Student: A lysine on a target helix sits between two antibody aspartates, forming salt bridges with both. The target is a DUF1292 domain-containing protein from Clostridiaceae.

Its sequence is: MKDKIYSFRNENGDLLSYIVKEQLSVNSNDYIIMTPEKNKSKIEVYKYNYDEDNEALELVDDEKTIKMLKTISKVM

The starting Fv is: VH: EVQLQQSGAELVKPGASVKLSCKASGYTITDLFIHWVKQRPGQGLEWIGLIFVDNGFQYYNEKFKTRATLTVDKSSSTAYMQLSSLTSEDSAVYYCARQDLWSDDGAMDVWGTGTTVTVSS VL: QIVLTQSPALMAASPGEKVTITCSVSSSVSYGALHWYQQKSETSPKPWIYGTSNLASGVPIRFSGSGSGTSYSLTISSLEAEDAATYYCQQSYSGYRTFGGGTKLEIK

Co-folded model of the target and the binder:
């Protein structure tokens, strides 16, 4: 399957691009697992936030959540 | 020392349901996955699914998803598996097995003694 | 779904012989995601080797595990009578778990 790319610009105007590796749902929370295009050895976990005016992604750094996702993930 | 205590043998009729229990004892922690594994007589091991004790998250083998229901009573650290619409192919020993969230390898490190389910008319 | 194929399905060997059983995996798994269990007649499986090469508590040092990618093995350097059992490999790499079909090891 083709890689899905997620891109956005930071406050400095830099284009940040991520390769989407997996999307997971745990109870009522939706997560997206991505790797930076420029550092493919790094895996980052983001949580969707649907309650804002626009769709937002929040970086997940909670160790317990990351370990739980790792158990069911195909890419972590 | 953690032990998994499973409920006793079941003799049931085709079409019925059965609910099996698996109680973690030795200390009370909730950062555990409880896995369920089926073994028919003279056959190998077949993974049914898992449940996370802390938040009740369930994940199933597609083969069992429509007939198996995993639940947990967090306060007693007891996991349950209900299997419905039983046929003779469900006659097996059913194991529960523990995986610690914080272990580095994801292995099932403690196994219950198993519950024998016999489906006969 | 990742399929694990064990070879041989059944074998017999004499005490003192070196025994190797293999687990072939349909797609590559990480080094730490392949495990082995020992099961004797009428008992539950016991953790035996985890993370490819780590012996579970109480496992004799004559056992070893190795492998990477799609090919893994369990080796007994000098077979003893109590090693007669069925050995299962199991992967924990994908979102669900699968087991190999088992290798039944008998003593001649």
């Amino acid at each position: 399957m083709k890689d899905k790319i997620y891109s956005f610009r930071n406050e400095n105007g830099d284009l940040l691009s991520y390769i989407v590796k997996e999307q997971l749902s745990v109870n009522s929370n939706d997560y997206i697992i991505m790797t930076p295009e420029k550092n493919k050895s790094k895996i980052e976990v983001y949580k969707y936030n649907y309650d804002e005016d626009n769709e937002a992604l929040e970086l997940v750094d909670d160790e317990k959540t990351i370990k739980m996702l790792k158990t069911i993930s195909k890419v972590m | 020392e953690v032990q998994l205590q499973q409920s006793g043998a079941e003799l049931v009729k085709p079409g019925a349901s059965v609910k099996l229990s698996c109680k973690a004892s030795g200390y009370t922690i909730t950062d555990l996955f409880i896995h369920w594994v089926k073994q028919r007589p003279g056959q190998g091991l077949e993974w049914i699914g898992l449940i996370f004790v802390d938040n009740g998250f369930q994940y199933y083998n597609e083969k069992f998803k429509t007939r198996a229901t995993l639940t947990v009573d967090k306060s007693s650290s007891t996991a349950y598996m209900q299997l419905s619409s039983l046929t003779s192919e469900d006659s097996a020993v059913y194991y529960c097995a523990r995986q610690d969230l914080w272990s580095d390898d994801g292995a099932m490190d403690v196994w219950g003694t198993g519950t024998t389910v016999t489906v006969s008319s | 779904q990742i399929v694990l194929t064990q070879s041989p399905a059944l074998m017999a060997a004499s005490p003192g012989e070196k025994v190797t059983i293999t687990c072939s995996v349909s797609s590559s798994v990480s080094y730490g995601a392949l495990h082995w269990y020992q099961q004797k007649s009428e008992t539950s499986p016991k953790p035996w080797i985890y993370g490819t090469s780590n012996l579970a508590s109480g496992v004799p040092i004559r056992f070893s595990g190795s492998g990477s990618g799609t090919s893994y093995s369990l080796t007994i350097s000098s077979l003893e009578a109590e090693d007669a059992a069925t050995y299962y490999c199991q992967q924990s790499y994908s979102g669900y778990r699968t087991f190999g079909g088992g290798t039944k090891l008998e003593i001649k």

What else holds them together?

Tutor: That lysine is the target's Lys64, paired with VH Asp31 and VH Asp54. Nearby, VH aromatic rings cover the target's Val26, Met68, Thr71 and Ile72. All structures and binding effects here are predicted rather than measured. Antibody residues carry VH or VL and are numbered sequentially along each chain; unprefixed residues are the target's.

Student: What does VH p.Leu50Ile + VH p.Leu101Asp + VL p.Tyr93Asp + VL p.Gly95Asp do?

Tutor: Predicted affinity falls sharply, and no reliable pose emerges. VH Leu101 lies against Lys64, Lys67 and Met68, while the other positions only graze the target. Aspartate may suit those lysines in charge yet replace leucine's nonpolar surface poorly.

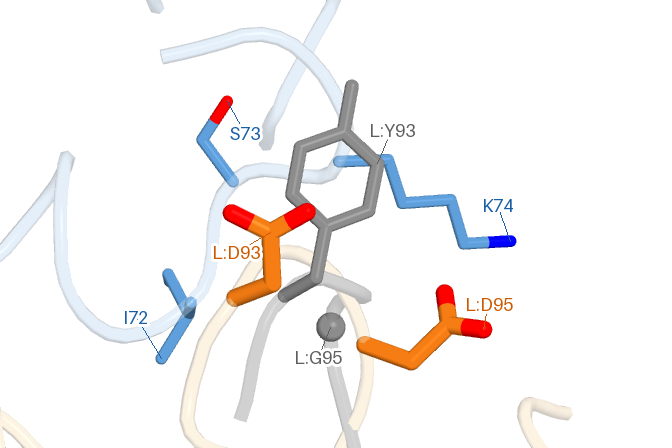
VL p.Gly95Asp + VL p.Tyr93Asp beside Ile72, Ser73 and Lys74, with old side chains gray, new ones orange and target residues blue. Throughout, dashed lines are the polar contacts of just the one model drawn; a bond that most other predictions lack is treated as absent in the text.

Student: And VH p.Leu50Arg + VH p.Tyr59Ser + VH p.Leu101Ser + VL p.Ser94Gly?

Tutor: Predicted binding is greatly reduced, with no dependable placement. Small, polar serines replace VH Tyr59, which covers Ile72, and VH Leu101 on the helix. Lost packing is plausible, though the other changes could contribute.

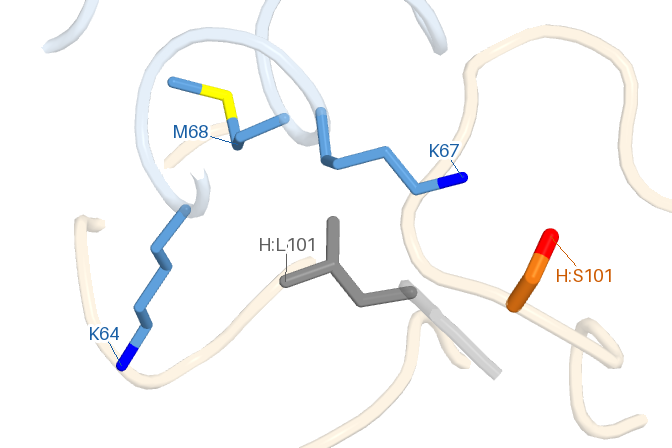
VH p.Leu101Ser overlaid on the earlier pose, near Lys64, Lys67 and Met68.

Student: What about VH p.Asp31Asn + VH p.Phe57Ile + VH p.Trp102Leu?

Tutor: Predicted affinity falls steeply, leaving the pose uncertain. The mutant removes a charge facing Lys64, the ring on Val26 and Ile72, and the broad tryptophan against Glu63, Lys64 and Lys67. Any of these could matter.

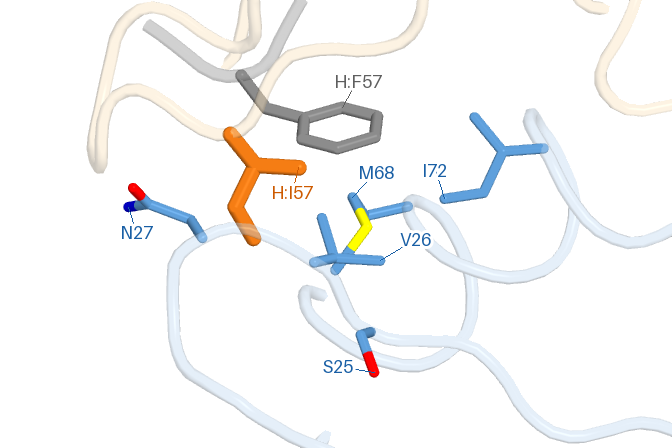
VH p.Phe57Ile near Val26, Met68 and Ile72.

Student: How does VH p.Asp54Pro + VL p.Gly95Phe + VL p.Arg97Lys fare?

Tutor: Predicted binding is much reduced, and the complex cannot be modelled confidently. Proline cannot keep the Lys64 salt bridge, phenylalanine may crowd the backbone around Ile72, and lysine may miss arginine's hydrogen bond to the Thr71 backbone.

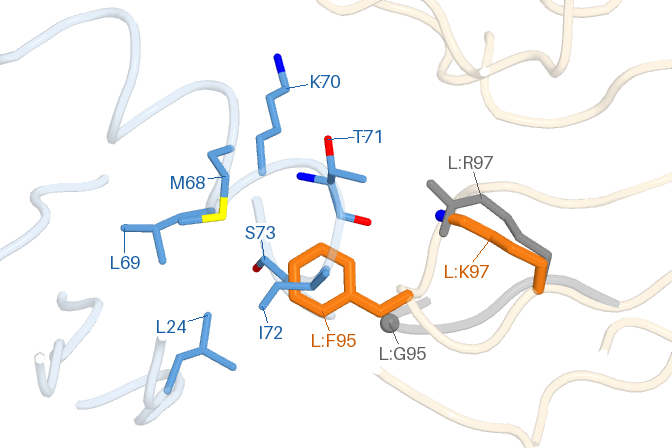
VL p.Gly95Phe + VL p.Arg97Lys overlaid on the earlier pose, near Thr71, Ile72 and Ser73.

Student: What happens with VH p.Ile29Phe + VH p.Phe57Tyr + VH p.Leu101Ile?

Tutor: Predicted affinity rises, making this the running best. VH Tyr57 keeps a ring on Val26 and Ile72. VH Ile101 retains only Lys67, and VH Phe29, like its predecessor, makes no steady contact. Elsewhere, VH Phe52 loses Lys64, but VH Phe33 reaches Ile72 and VH Gln99 hydrogen-bonds to Thr71. The helix may sit better, though no single change can take the credit.

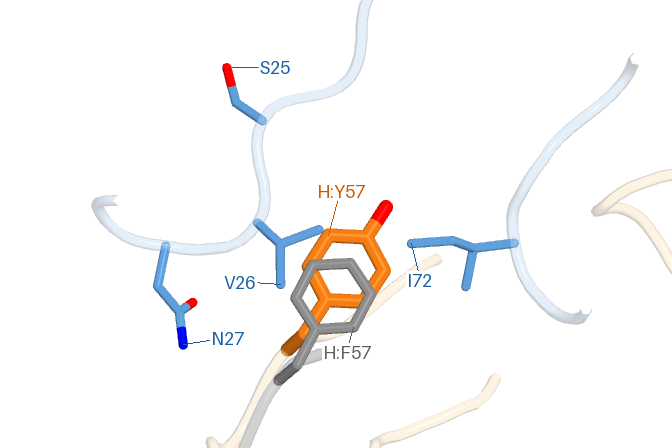
VH p.Phe57Tyr beside Val26, Asn27 and Ile72.

Student: On that background, what about VH p.Asp31Thr + VH p.Phe33Tyr + VH p.Leu50His + VL p.Ser94Thr?

Tutor: Predicted binding is heavily reduced, without a trustworthy pose. A Lys64 salt bridge is given up, and the ring on Met68, Thr71 and Ile72 acquires a hydroxyl. That and the nearby histidine may be too polar for this patch.

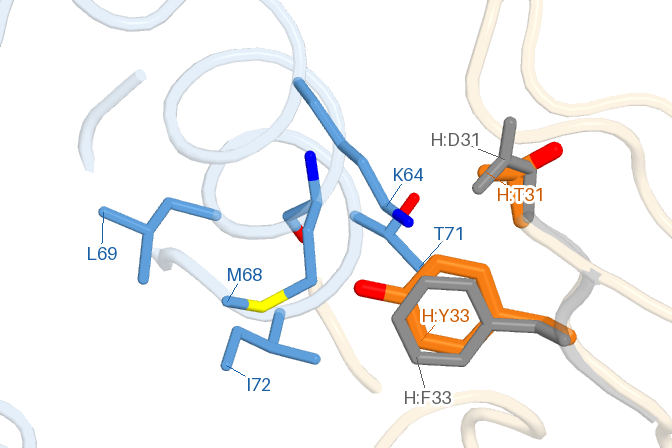
VH p.Phe33Tyr + VH p.Asp31Thr overlaid on the earlier pose, near Lys64, Met68, Thr71 and Ile72.

Student: And VH p.Tyr57Ala + VH p.Gln99Pro + VL p.Tyr93Phe + VL p.Ser94Arg?

Tutor: Predicted affinity falls a long way, and placement is unclear. Alanine offers little cover for Val26 and Ile72, and proline cannot reproduce glutamine's hydrogen bond to Thr71. Arginine also brings positive charge near Lys74, which may repel it.

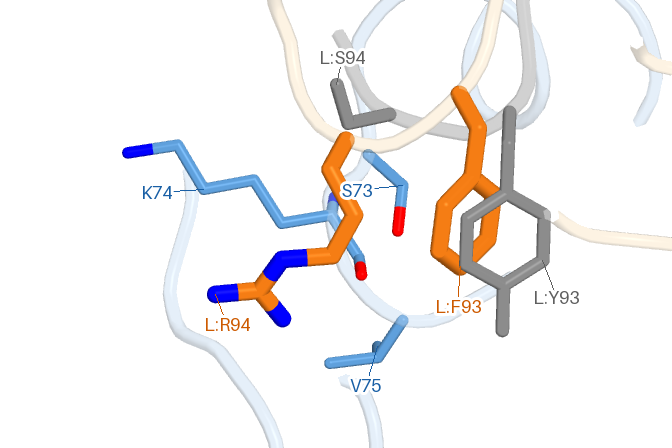
VL p.Tyr93Phe + VL p.Ser94Arg overlaid on the earlier pose, near Ser73 and Lys74.

Student: What comes of VH p.Val53Pro + VH p.Tyr57Phe + VH p.Ile101Leu + VL p.Ala33Gly?

Tutor: Predicted binding is sharply reduced, with no convincing pose. The reversions restore residues that pack well enough in the starting model, and the other positions lack steady target contacts, so contacts do not explain it. Proline or glycine might disturb loop shape.

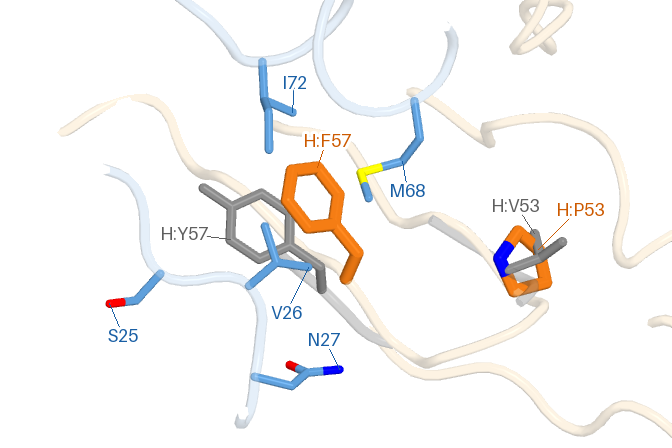
VH p.Tyr57Phe + VH p.Val53Pro overlaid on the earlier pose, near Val26, Asn27 and Ile72.

Student: What about VH p.Phe52Ile + VH p.Asn55Tyr + VH p.Tyr57Leu?

Tutor: Predicted affinity falls markedly, and the pose is unresolved. Rings on Met68 and on Val26 and Ile72 become aliphatic, while a bulky tyrosine replaces the residue making a backbone hydrogen bond to Asn27. Shape may matter here as well as hydrophobicity.

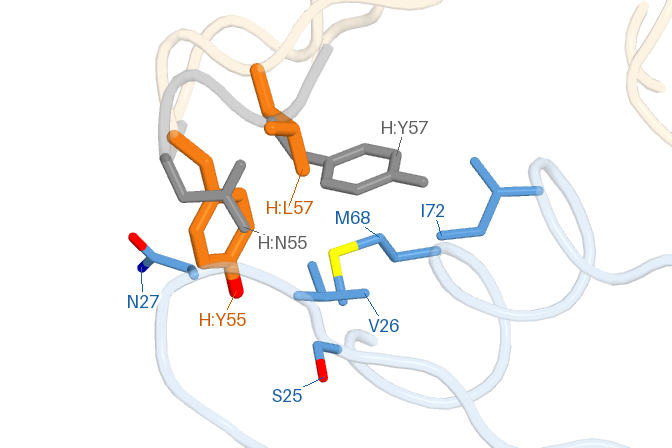
VH p.Tyr57Leu + VH p.Asn55Tyr near Val26, Asn27 and Ile72.

Student: How about VH p.Val53Ala + VH p.Gly106Val + VH p.Ala107Tyr + VL p.Gly95Ala?

Tutor: Predicted binding is improved, and this becomes the running best. Where glycine only brushed the target, VL Ala95 packs against Ile72 and forms a backbone-to-backbone hydrogen bond with it. VH Val106 newly touches Lys70, while VH Ala53 and VH Tyr107 make no steady contact. Lys64 gains a backbone hydrogen bond from VH Thr30 and packing from VH Ile101, but loses packing from VH Asp31. Modest nonpolar additions may be filling gaps.

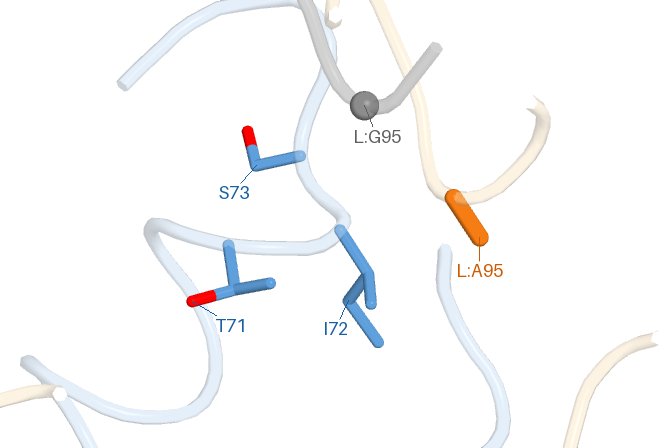
VL p.Gly95Ala beside Thr71, Ile72 and Ser73.

Student: From there, what does VH p.Asp54Ser + VH p.Tyr57Val + VH p.Ile101Leu + VH p.Asp104Glu do?

Tutor: Predicted affinity falls drastically, with no secure pose. The mutant sacrifices a Lys64 salt bridge and the ring on Val26 and Ile72. Those seem likelier causes than the conservative swaps at VH Ile101, on Lys64 and Lys67, and VH Asp104, which has a backbone hydrogen bond to Lys70.

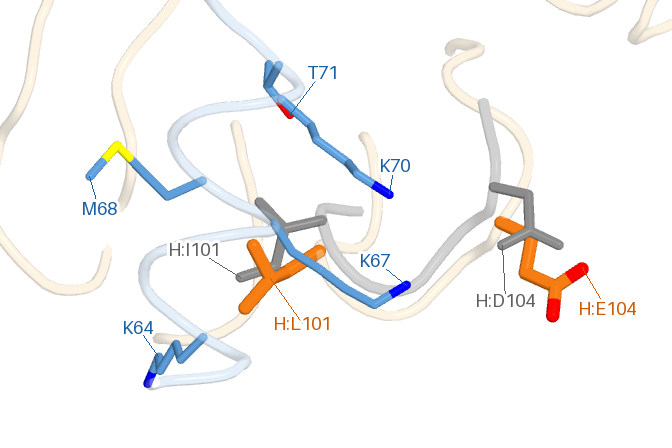
VH p.Ile101Leu + VH p.Asp104Glu near Lys64, Lys67 and Lys70.

Student: And VH p.Asp105Tyr + VL p.Val29Ile + VL p.Tyr93Gln + VL p.Ser94Glu?

Tutor: Predicted affinity rises, so these changes join the running best. VL Tyr93 and VL Ser94 simply rested against Lys74. Now VL Gln93 hydrogen-bonds to its backbone, and VL Glu94 adds a salt bridge while still packing. That plausibly outweighs VL Ala95 losing its hydrogen bond to Ile72. The other changed positions make no steady contact before or after.

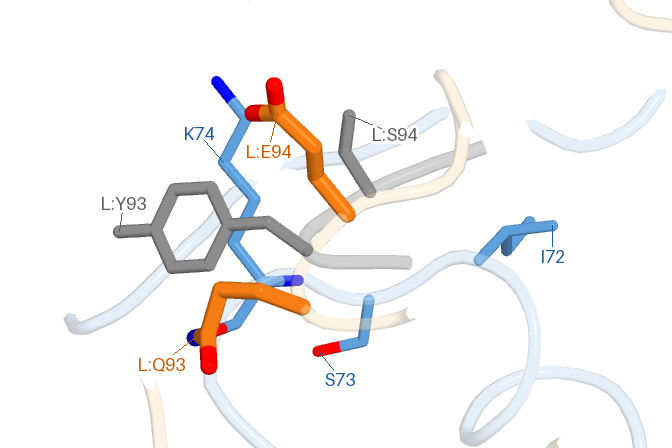
VL p.Ser94Glu + VL p.Tyr93Gln beside Ser73 and Lys74.

Student: What about VH p.Asn55His + VH p.Tyr57Gln + VH p.Gln99Thr + VL p.Glu94Asp?

Tutor: Predicted binding is strongly reduced. VH His55 packs on Asn27 without the former hydrogen bond. VH Gln57 keeps Val26 and bonds to the Asn27 backbone but leaves Ile72. VH Thr99 loses Thr71, and VL Asp94 touches Lys74 without a salt bridge, perhaps because both are shorter. VH Asp104 also loses its bond to Lys70. Renewed Ile72 contacts from VH Tyr59 and VL Ala95 apparently cannot compensate.

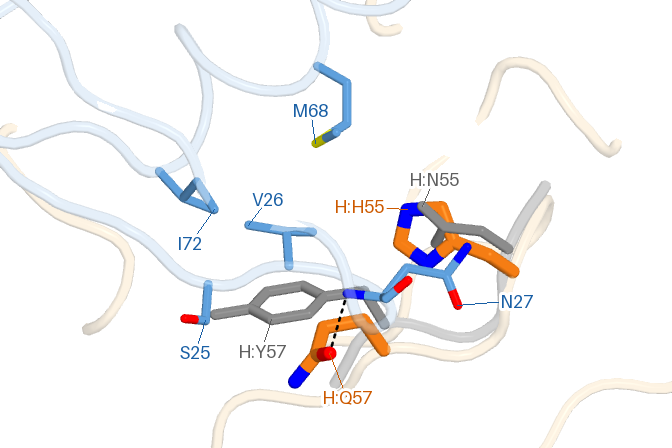
VH p.Tyr57Gln + VH p.Asn55His near Val26, Asn27 and Ile72.

Student: How does VH p.Phe33Leu + VH p.Asn55Ser + VH p.Tyr57Arg + VL p.Gln93Lys turn out?

Tutor: Predicted affinity falls severely, and no pose is credible. Both rings on Ile72 go, and the hydrogen-bond partners of Asn27 and Lys74 are replaced. Positive charges beside nonpolar Val26 and positive Lys74 may add to the cost.

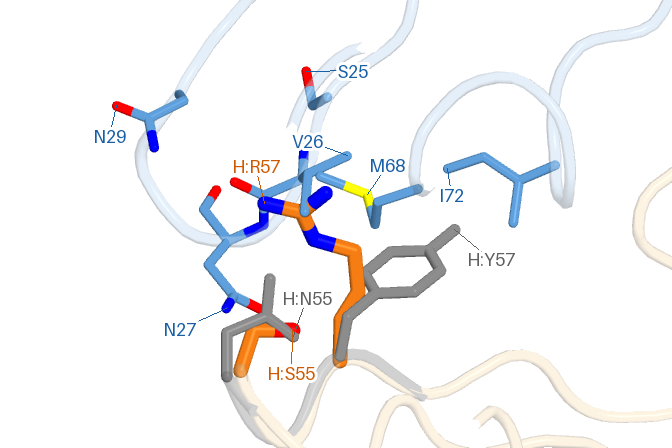
VH p.Tyr57Arg + VH p.Asn55Ser overlaid on the earlier pose, near Val26, Asn27 and Ile72.

Student: And VH p.Phe29Ile + VH p.Val106Leu + VL p.Gln93Met + VL p.Tyr96Val?

Tutor: Predicted binding is essentially unchanged, so the running best stays. VL Met93 drops the Lys74 backbone bond, and VL Glu94 loses its salt bridge. VH Asp104 trades its Lys70 bond for a salt bridge with Lys67, which may compensate. VH Leu106 only skims Lys70 and Thr71, as valine now does, and the other positions remain without steady contact.

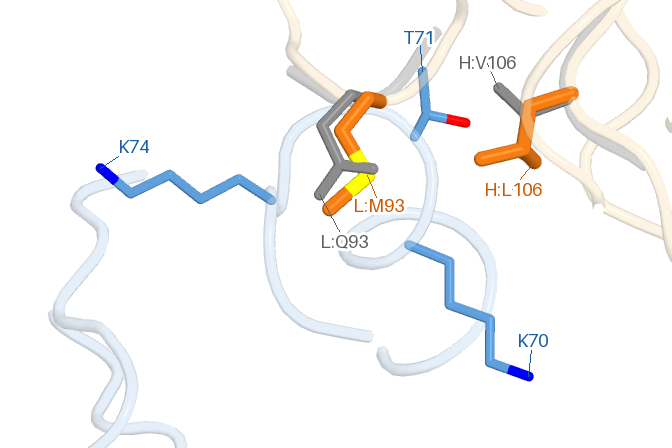
VL p.Gln93Met + VH p.Val106Leu near Lys70, Thr71 and Lys74.

Student: Which design is best overall?

Tutor: The mutant that introduces VL Glu94, carrying both earlier accepted sets of changes. Its predicted binding is greatly improved over the start, and its interface is modelled confidently.

Its sequence is: VH: EVQLQQSGAELVKPGASVKLSCKASGYTFTDLFIHWVKQRPGQGLEWIGLIFADNGYQYYNEKFKTRATLTVDKSSSTAYMQLSSLTSEDSAVYYCARQDIWSDYVYMDVWGTGTTVTVSS VL: QIVLTQSPALMAASPGEKVTITCSVSSSISYGALHWYQQKSETSPKPWIYGTSNLASGVPIRFSGSGSGTSYSLTISSLEAEDAATYYCQQSQEAYRTFGGGTKLEIK

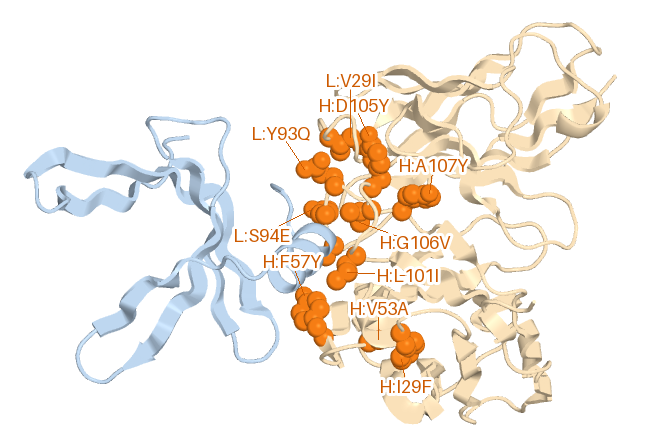
The final complex, with the target pale blue, the binder pale orange and side chains that differ from the start as orange spheres.

Student: So what does this target want?

Tutor: The predictions favor aromatic cover for Val26, Met68, Thr71 and Ile72, from VH Phe33, VH Phe52 and VH Tyr57, with small VL Ala95 alongside. They favor acids facing lysines: VH Asp31 and VH Asp54 at Lys64, and VL Glu94 at Lys74. VH Ile101 and VH Trp102 supply nonpolar bulk against Lys64 and Lys67. Hydrogen bonds come from VH Gln99 and VL Arg97 at Thr71, VH Asn55 at Asn27, and VH Asp104 at Lys70, while the VL Gln93 bond looks replaceable.

They disfavor losing the rings or the Lys64 acids, making VH position 101 polar, and putting prolines in these loops or positive charges near Lys74. Because every mutant combines changes, each preference remains an inference.